# Nanobody variants against a bacterial nucleotidyl transferase domain

The target is a bacterial polymerase nucleotidyl transferase domain-containing protein.

Target sequence: MKSSKDIKTKLEDRKKELFEKSPIKTLAIFGSFARNEQKLTSDLDLMVEFHSRVGSEFIELADELEEILGIKVDLVSKKGIKERYFERIKEDLIYV

Starting nanobody, numbered sequentially along the chain: EVQLVESGGGLVQPGRSLTLSCAASGSKVSFYYMGWYRQAPGKQRELVAAIMSRSTNYADSVKGRFTISRDNAKNSIYLQMNSLRPEDTALYYCARIRGHRPDNNYWGQGTQVTVSS

The predicted pose of the binder on its target:
Amino acid sequence: MKSSKDIKTKLEDRKKELFEKSPIKTLAIFGSFARNEQKLTSDLDLMVEFHSRVGSEFIELADELEEILGIKVDLVSKKGIKERYFERIKEDLIYV
Amino acid sequence: EVQLVESGGGLVQPGRSLTLSCAASGSKVSFYYMGWYRQAPGKQRELVAAIMSRSTNYADSVKGRFTISRDNAKNSIYLQMNSLRPEDTALYYCARIRGHRPDNNYWGQGTQVTVSS
Repeated sequence: MKSSKDIKTKLEDRKKELFEKSPIKTLAIFGSFARNEQKLTSDLDLMVEFHSRVGSEFIELADELEEILGIKVDLVSKKGIKERYFERIKEDLIYV
Repeated sequence: EVQLVESGGGLVQPGRSLTLSCAASGSKVSFYYMGWYRQAPGKQRELVAAIMSRSTNYADSVKGRFTISRDNAKNSIYLQMNSLRPEDTALYYCARIRGHRPDNNYWGQGTQVTVSS
């Protein structure tokens, strides 16, 4: 599994289950995978926004995403990102 | 490239306070689930407090006594530890939390907190 298209397809196949287990509002690929610049050892950057506050659901989601995709995942909270940074990357986002 | 550097540990008497600091580089603390773990001798490393966005969570043993906070400008997280008890004695680690498995986290080297008369 090496491309953002392959990753998006796998996530879409599991989207209903993922979004039912956690209060996910949006889930998107960003970073090197979104720009097709990933190396063999690159972690996958995923941005998540939740409808509500979460605690352990965040790390449970990260674990499940790694299991589904078979690669290391860096899960990032959209609410933790400053608006100026989001504006710089938003064109690269690949929403699931 | 991610580095986490803890400071602020030491020897204190029961009932006193300490503030731990963790300075991060190579990673913006506001983007990630960040936390403090501790490991007492002969015990497993346990989550003490975690912060993501505006949400915090705490181990039951420290609720009401410990407060985690974040300073985005300094790219740092803190643990305010009040009403310290001998059972809080441990090596305290800053972490960028990636999942339940400890080997997935980015870890600091730890700072010792010893609570003793």

All structures and binding outcomes here are predictions, with no measurements behind them.

## CDR3 and CDR2 at charged surfaces

The first step is Arg98Gly in CDR3, where the arginine forms salt bridges with target Asp43 and Asp74. The variant comes out far behind the starting design in the prediction. It has no reliable docking position, probably because glycine offers these acids neither reach nor charge.

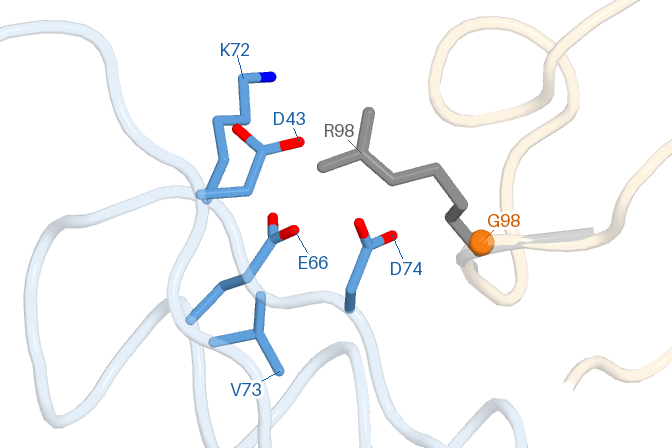
Arg98Gly laid onto the parent's pose, with the old side chain in gray, the new residue in orange, and target Asp43, Glu66 and Asp74 in blue. Only one of the repeated predictions is pictured each time, with dashes for its possible hydrogen bonds; the text counts only contacts that most of the models share.

Arg98Tyr replaces the same salt-bridging arginine with an aromatic ring. This swap is predicted to destabilize the complex severely. The binding geometry is again uncertain, and the result suggests that bulk and a hydroxyl cannot stand in for positive charge.

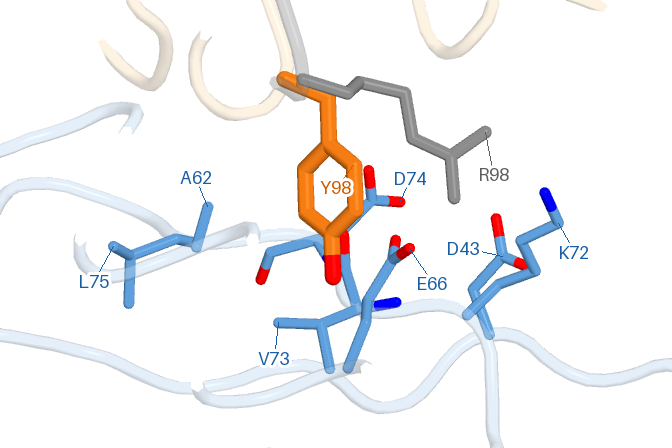
Arg98Tyr overlaid on the parent's pose, among target Asp43, Glu66, Lys72 and Asp74.

In CDR2, Ser53Arg changes a serine that only grazes target Ser77 and Lys79. It comes out behind in the prediction. No dependable pose emerges, though repulsion from target Lys79 is a plausible cause.

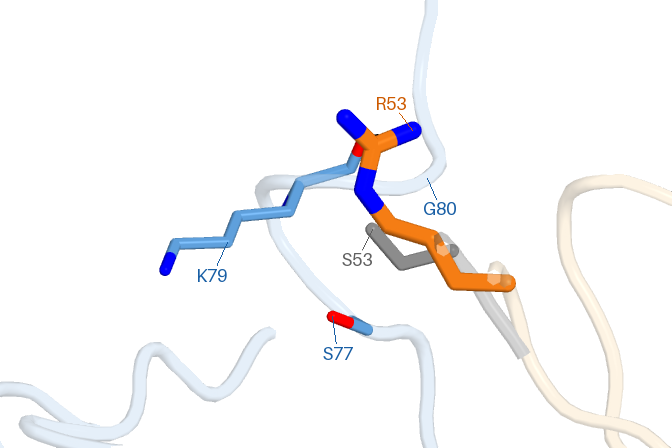
Ser53Arg beside target Ser77, Lys79 and Gly80.

His100Ser and Asn104His come together in CDR3. His100 lies against target Ile59, Glu60 and Asp63, hydrogen bonding to the last through backbone and side chain, while Asn104 bonds to target Glu66. The pair comes out about level in the prediction, and the parent stays. Ser100 and His104 keep those hydrogen bonds, but the packing at 100 disappears, as does that of binder Phe31 on target Val76. The His100 ring may be dispensable, unless the swaps offset each other.

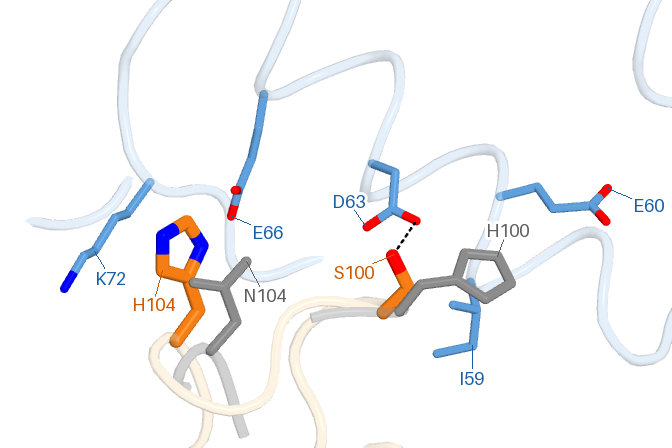
His100Ser and Asn104His with target Ile59, Glu60, Asp63 and Glu66.

## Around the target's strand and neighboring helix

Tyr32Arg alters a CDR1 tyrosine that rests on Val76, in a strand of the target. A large destabilization of the complex is predicted. The nanobody cannot be placed with confidence; a flexible, charged side chain is presumably a poor cover for that valine.

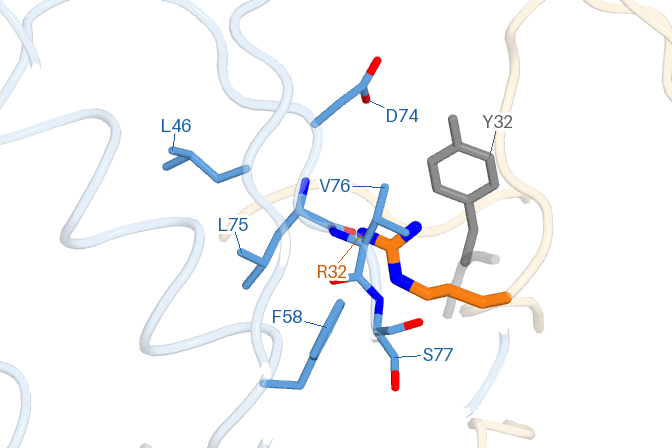
Tyr32Arg superimposed on the parent's pose, near target Asp74, Leu75 and Val76.

Ser53Asp puts an acid in place of the serine skimming target Ser77 and Lys79. It comes out ahead in the prediction and becomes the parent. Asp53 hydrogen bonds to target Ser77. Elsewhere, binder Tyr32 gains packing on target Leu75, binder Ser55 bonds to target Arg53, and binder Arg98 pairs with target Glu66. Since arginine at this position fares worse than serine, the nearby target Lys79 probably favors a negative charge.

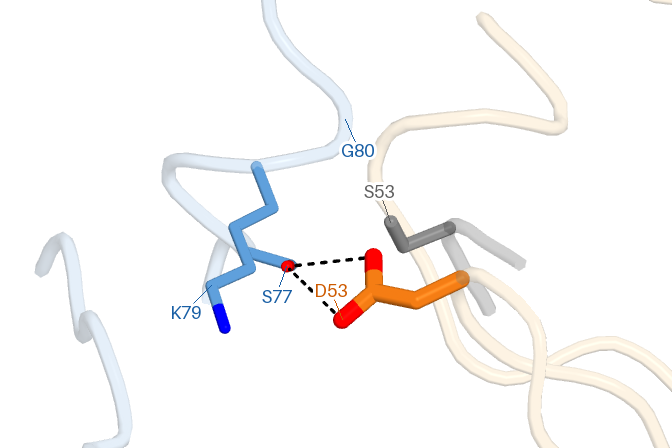
Ser53Asp next to target Ser77, Lys79 and Gly80.

Gly99Leu adds a side chain where CDR3 makes only glancing contact with Ile59 and Asp63 on a target helix. The prediction puts it far behind the new parent. There is no trustworthy pose to inspect, but leucine may crowd the helix, or the loop may need glycine's backbone freedom.

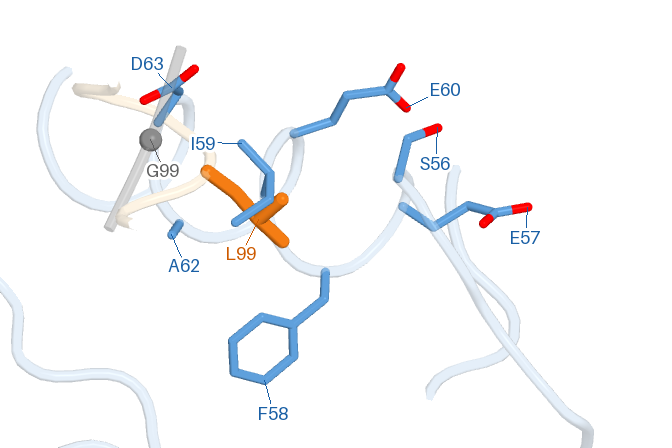
Gly99Leu laid onto the parent's pose, by target Ile59, Ala62 and Asp63.

Asp53Ile exchanges the aspartate bonded to target Ser77 for a branched hydrocarbon. The swap is predicted to destabilize the complex. Ile53 settles against target Lys79 and Gly80, but the hydrogen bond goes, along with the backbone bond between binder Phe31 and target Ser77. Nonpolar contact seems a poor trade for polar pairing here.

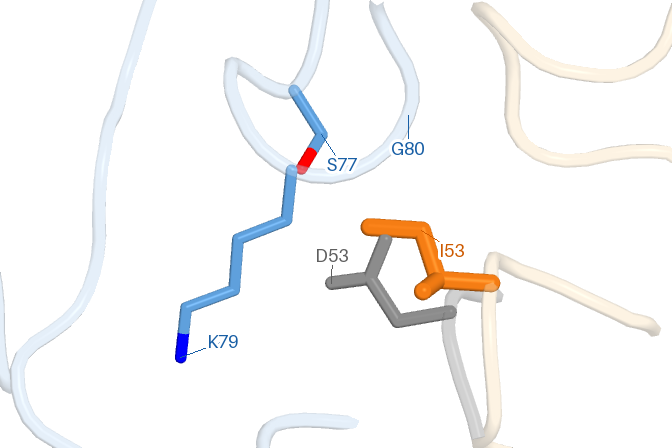
Asp53Ile with target Ser77, Lys79 and Gly80.

The next step combines Met52Ser and Arg98Lys. Met52 leans on target Phe58; Arg98 now bridges target Asp43 and Glu66 and bonds to the backbone of target Val73, close to the like charge of target Lys72. Together the swaps come out far behind in the prediction. With no credible pose, lost hydrophobic cover and lost arginine hydrogen bonding are both possible causes, and this step cannot separate them.

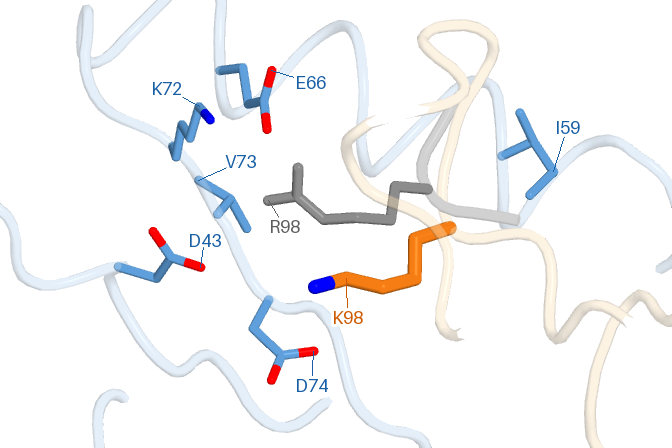
Arg98Lys among target Asp43, Glu66, Lys72 and Val73.

## CDR1 and the edge of CDR2

Tyr33His changes the ring lying across target Gly55, Phe58 and Ile59. It is predicted to destabilize the complex greatly. The bound arrangement is unresolved, but histidine is likely too small and polar for this hydrophobic patch.

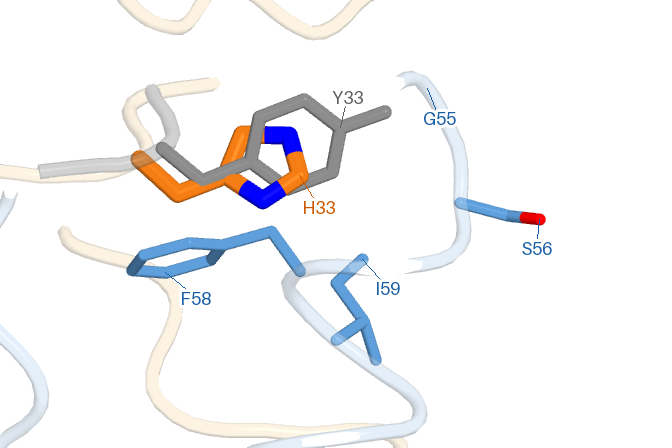
Tyr33His beside target Gly55, Phe58 and Ile59.

Phe31Ile replaces a residue that touches target Val76, Gly80, Ile81 and Tyr85 and pairs backbone to backbone with target Ser77. This variant falls behind in the prediction. Ile31 keeps all of that except the contact with target Tyr85, while binder Tyr32 and Tyr33 lose some packing and binder Ser55 loses its hydrogen bond. Branching close to the backbone may disturb how the loop sits.

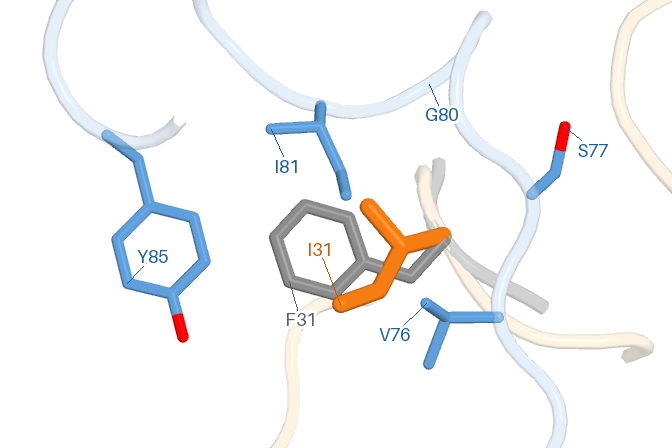
Phe31Ile with target Val76, Ser77, Ile81 and Tyr85.

Tyr32Glu is paired with Arg54Pro. In this parent Tyr32 runs along target Asp74, Leu75 and Val76 and hydrogen bonds to the aspartate, while the Arg54 backbone bonds to target Arg53. The combination is predicted to destabilize the complex. The nanobody shifts: Glu32 moves to target Phe58 and Ser77, Pro54 hardly reaches target Arg53, and binder Lys28 meets target Lys82 and Tyr85. CDR1 loses its original hydrogen bonds to the backbone of target Ser77 and Gly80, which may explain the cost, although neither swap can be singled out.

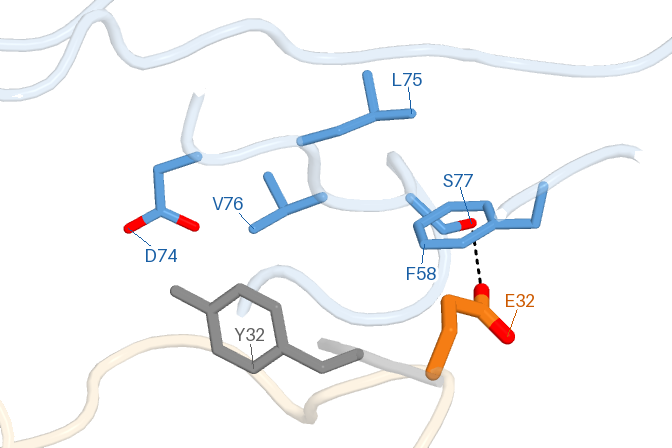
Tyr32Glu near target Phe58, Asp74, Val76 and Ser77.

Tyr32Leu, made alone, changes the same tyrosine lying on target Asp74 through Val76. It comes out far behind in the prediction. No convincing complex forms in the model, which suggests that hydrophobicity is not enough and the strand favors tyrosine's flat ring, its hydroxyl, or both.

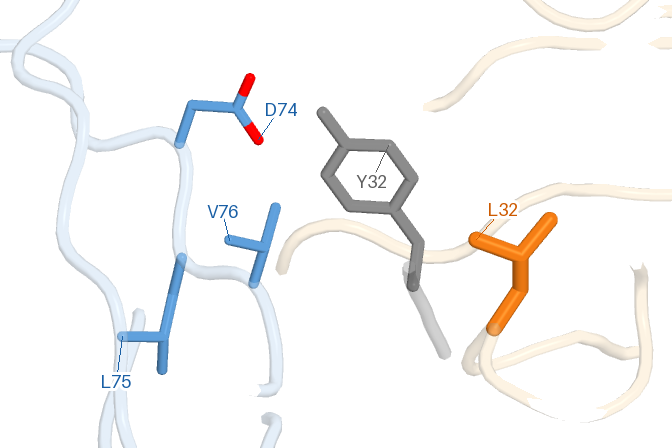
Tyr32Leu against target Asp74, Leu75 and Val76.

Arg54Tyr swaps the residue whose backbone bonds to target Arg53. Predicted stability is essentially unchanged, so the parent is kept. Tyr54 preserves that bond, binder Asp53 gains contact with target Lys79, and binder Ser55 loses its bond to target Arg53. A contact made through the backbone plausibly tolerates quite different side chains.

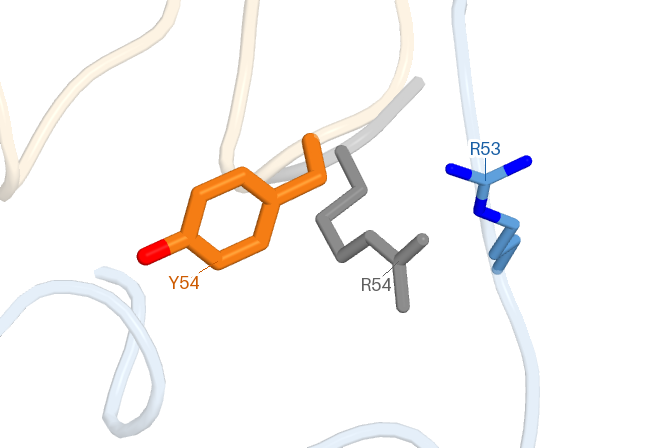
Arg54Tyr beside target Arg53.

Phe31Pro puts proline in place of the ring contacting target Val76, Gly80, Ile81 and Tyr85. The swap is predicted to stabilize the complex and is carried forward. Pro31 gives up target Tyr85 but keeps the other contacts, and now packs against target Ser77 as well as bonding to its backbone. Binder Tyr33, His100 and Asn104 gain contacts, while binder Asp53 and Ser55 lose hydrogen bonds and binder Arg98 loses its bridge to target Glu66. Isoleucine also gives up target Tyr85, so the difference may lie in proline holding the loop in a shape that suits the strand.

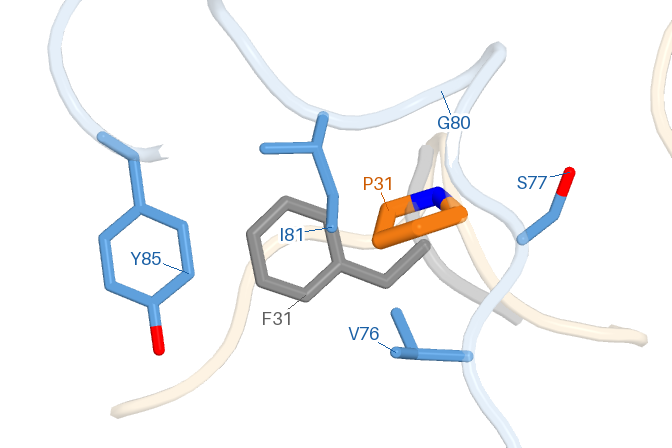
Phe31Pro among target Val76, Ser77, Gly80, Ile81 and Tyr85.

Tyr33Pro brings proline to the position now covering target Gly55, Ser56, Phe58 and Ile59. In the prediction it lands far behind the parent. Its placement is uncertain; as with histidine, losing the broad tyrosine ring is the likely problem, and proline may also distort the backbone.

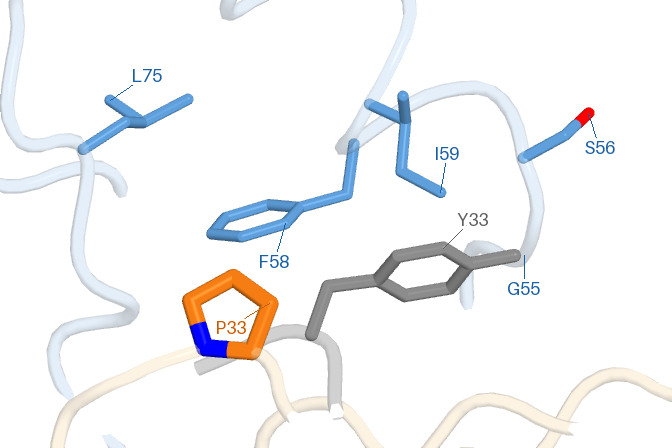
Tyr33Pro with target Gly55, Ser56, Phe58 and Ile59.

## Around target Arg53 and Glu66

Arg54Asp and Asn104Lys are made together. Binder Arg54 now presses against the like-charged target Arg53, and Asn104 hydrogen bonds to target Glu66. The pair comes out far ahead in the prediction and becomes the parent. Lys104 forms salt bridges with target Asp63 and Glu66, while Asp54 only brushes target Arg53. Binder Tyr32 and Asp53 regain hydrogen bonds to target Asp74 and Ser77, respectively, though binder Arg98 loses target Asp43 and binder His100 loses its side-chain bond to target Asp63. Relieved repulsion and new charge pairing could both contribute, but neither swap is tested alone.

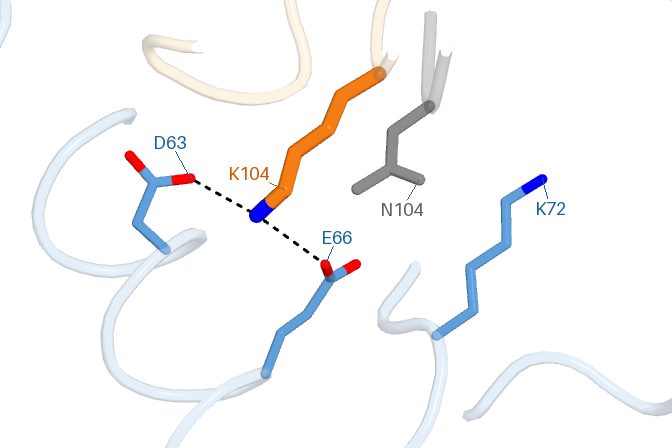
Asn104Lys near target Asp63, Glu66 and Lys72.

Arg98Lys is now made on its own. The arginine pairs with target Glu66, lies against target Lys72 and bonds to the backbone of target Val73. The swap is predicted to destabilize the complex. Lys98 trades those contacts for a salt bridge to target Asp43, suggesting that the shape and hydrogen bonding of the guanidinium group matter beyond its charge.

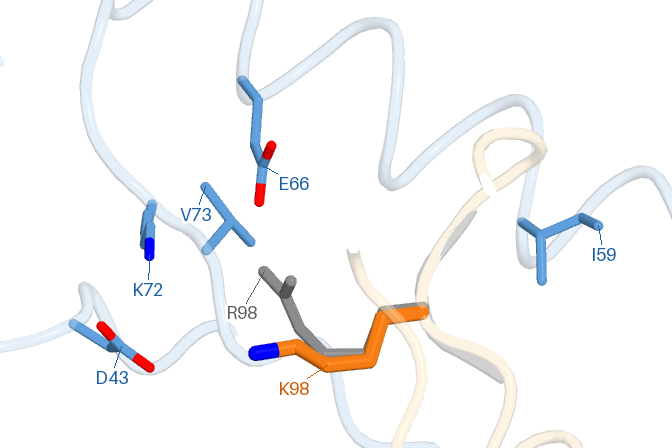
Arg98Lys with target Asp43, Glu66, Lys72 and Val73.

## The whole interface

The best design carries Phe31Pro, Ser53Asp, Arg54Asp and Asn104Lys. It comes out far ahead of the start in the prediction, with a confidently modelled interface.

Final nanobody: EVQLVESGGGLVQPGRSLTLSCAASGSKVSPYYMGWYRQAPGKQRELVAAIMDDSTNYADSVKGRFTISRDNAKNSIYLQMNSLRPEDTALYYCARIRGHRPDKNYWGQGTQVTVSS

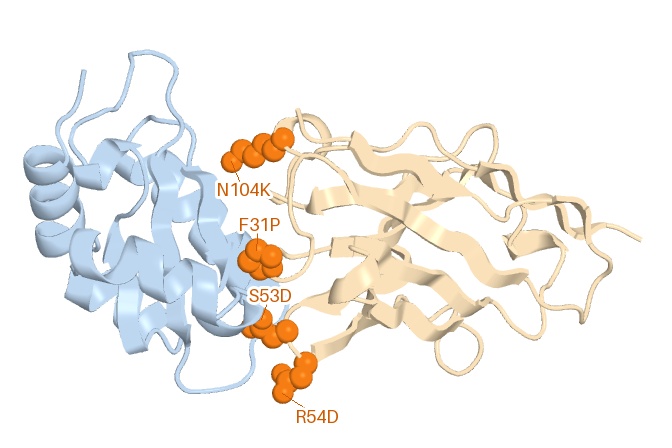
The final complex, with the target in pale blue, the binder in pale orange and the side chains that differ from the start as orange spheres.

The predictions favor a binder with tyrosines at 32 and 33, the first lying along target Asp74 and Val76 and the second covering target Phe58 and Ile59. Binder Met52 and Ile97 add to that hydrophobic cover, though neither is tested alone. At binder position 31, proline is preferred, with its backbone paired to target Ser77.

Around this core, they favor complementary charge. Binder Arg96, Arg98 and Lys104 meet target Asp74, Glu66 and Asp63, with arginine preferred even to lysine at 98. CDR2 faces target Lys79 and Arg53 and does best with aspartate at its own position 53, and possibly at 54. Binder position 100 appears more forgiving.

The changes to avoid, by these predictions, are replacing either tyrosine or Arg98, adding bulk at Gly99, putting isoleucine at 31, and placing a positive or hydrophobic side chain at binder position 53.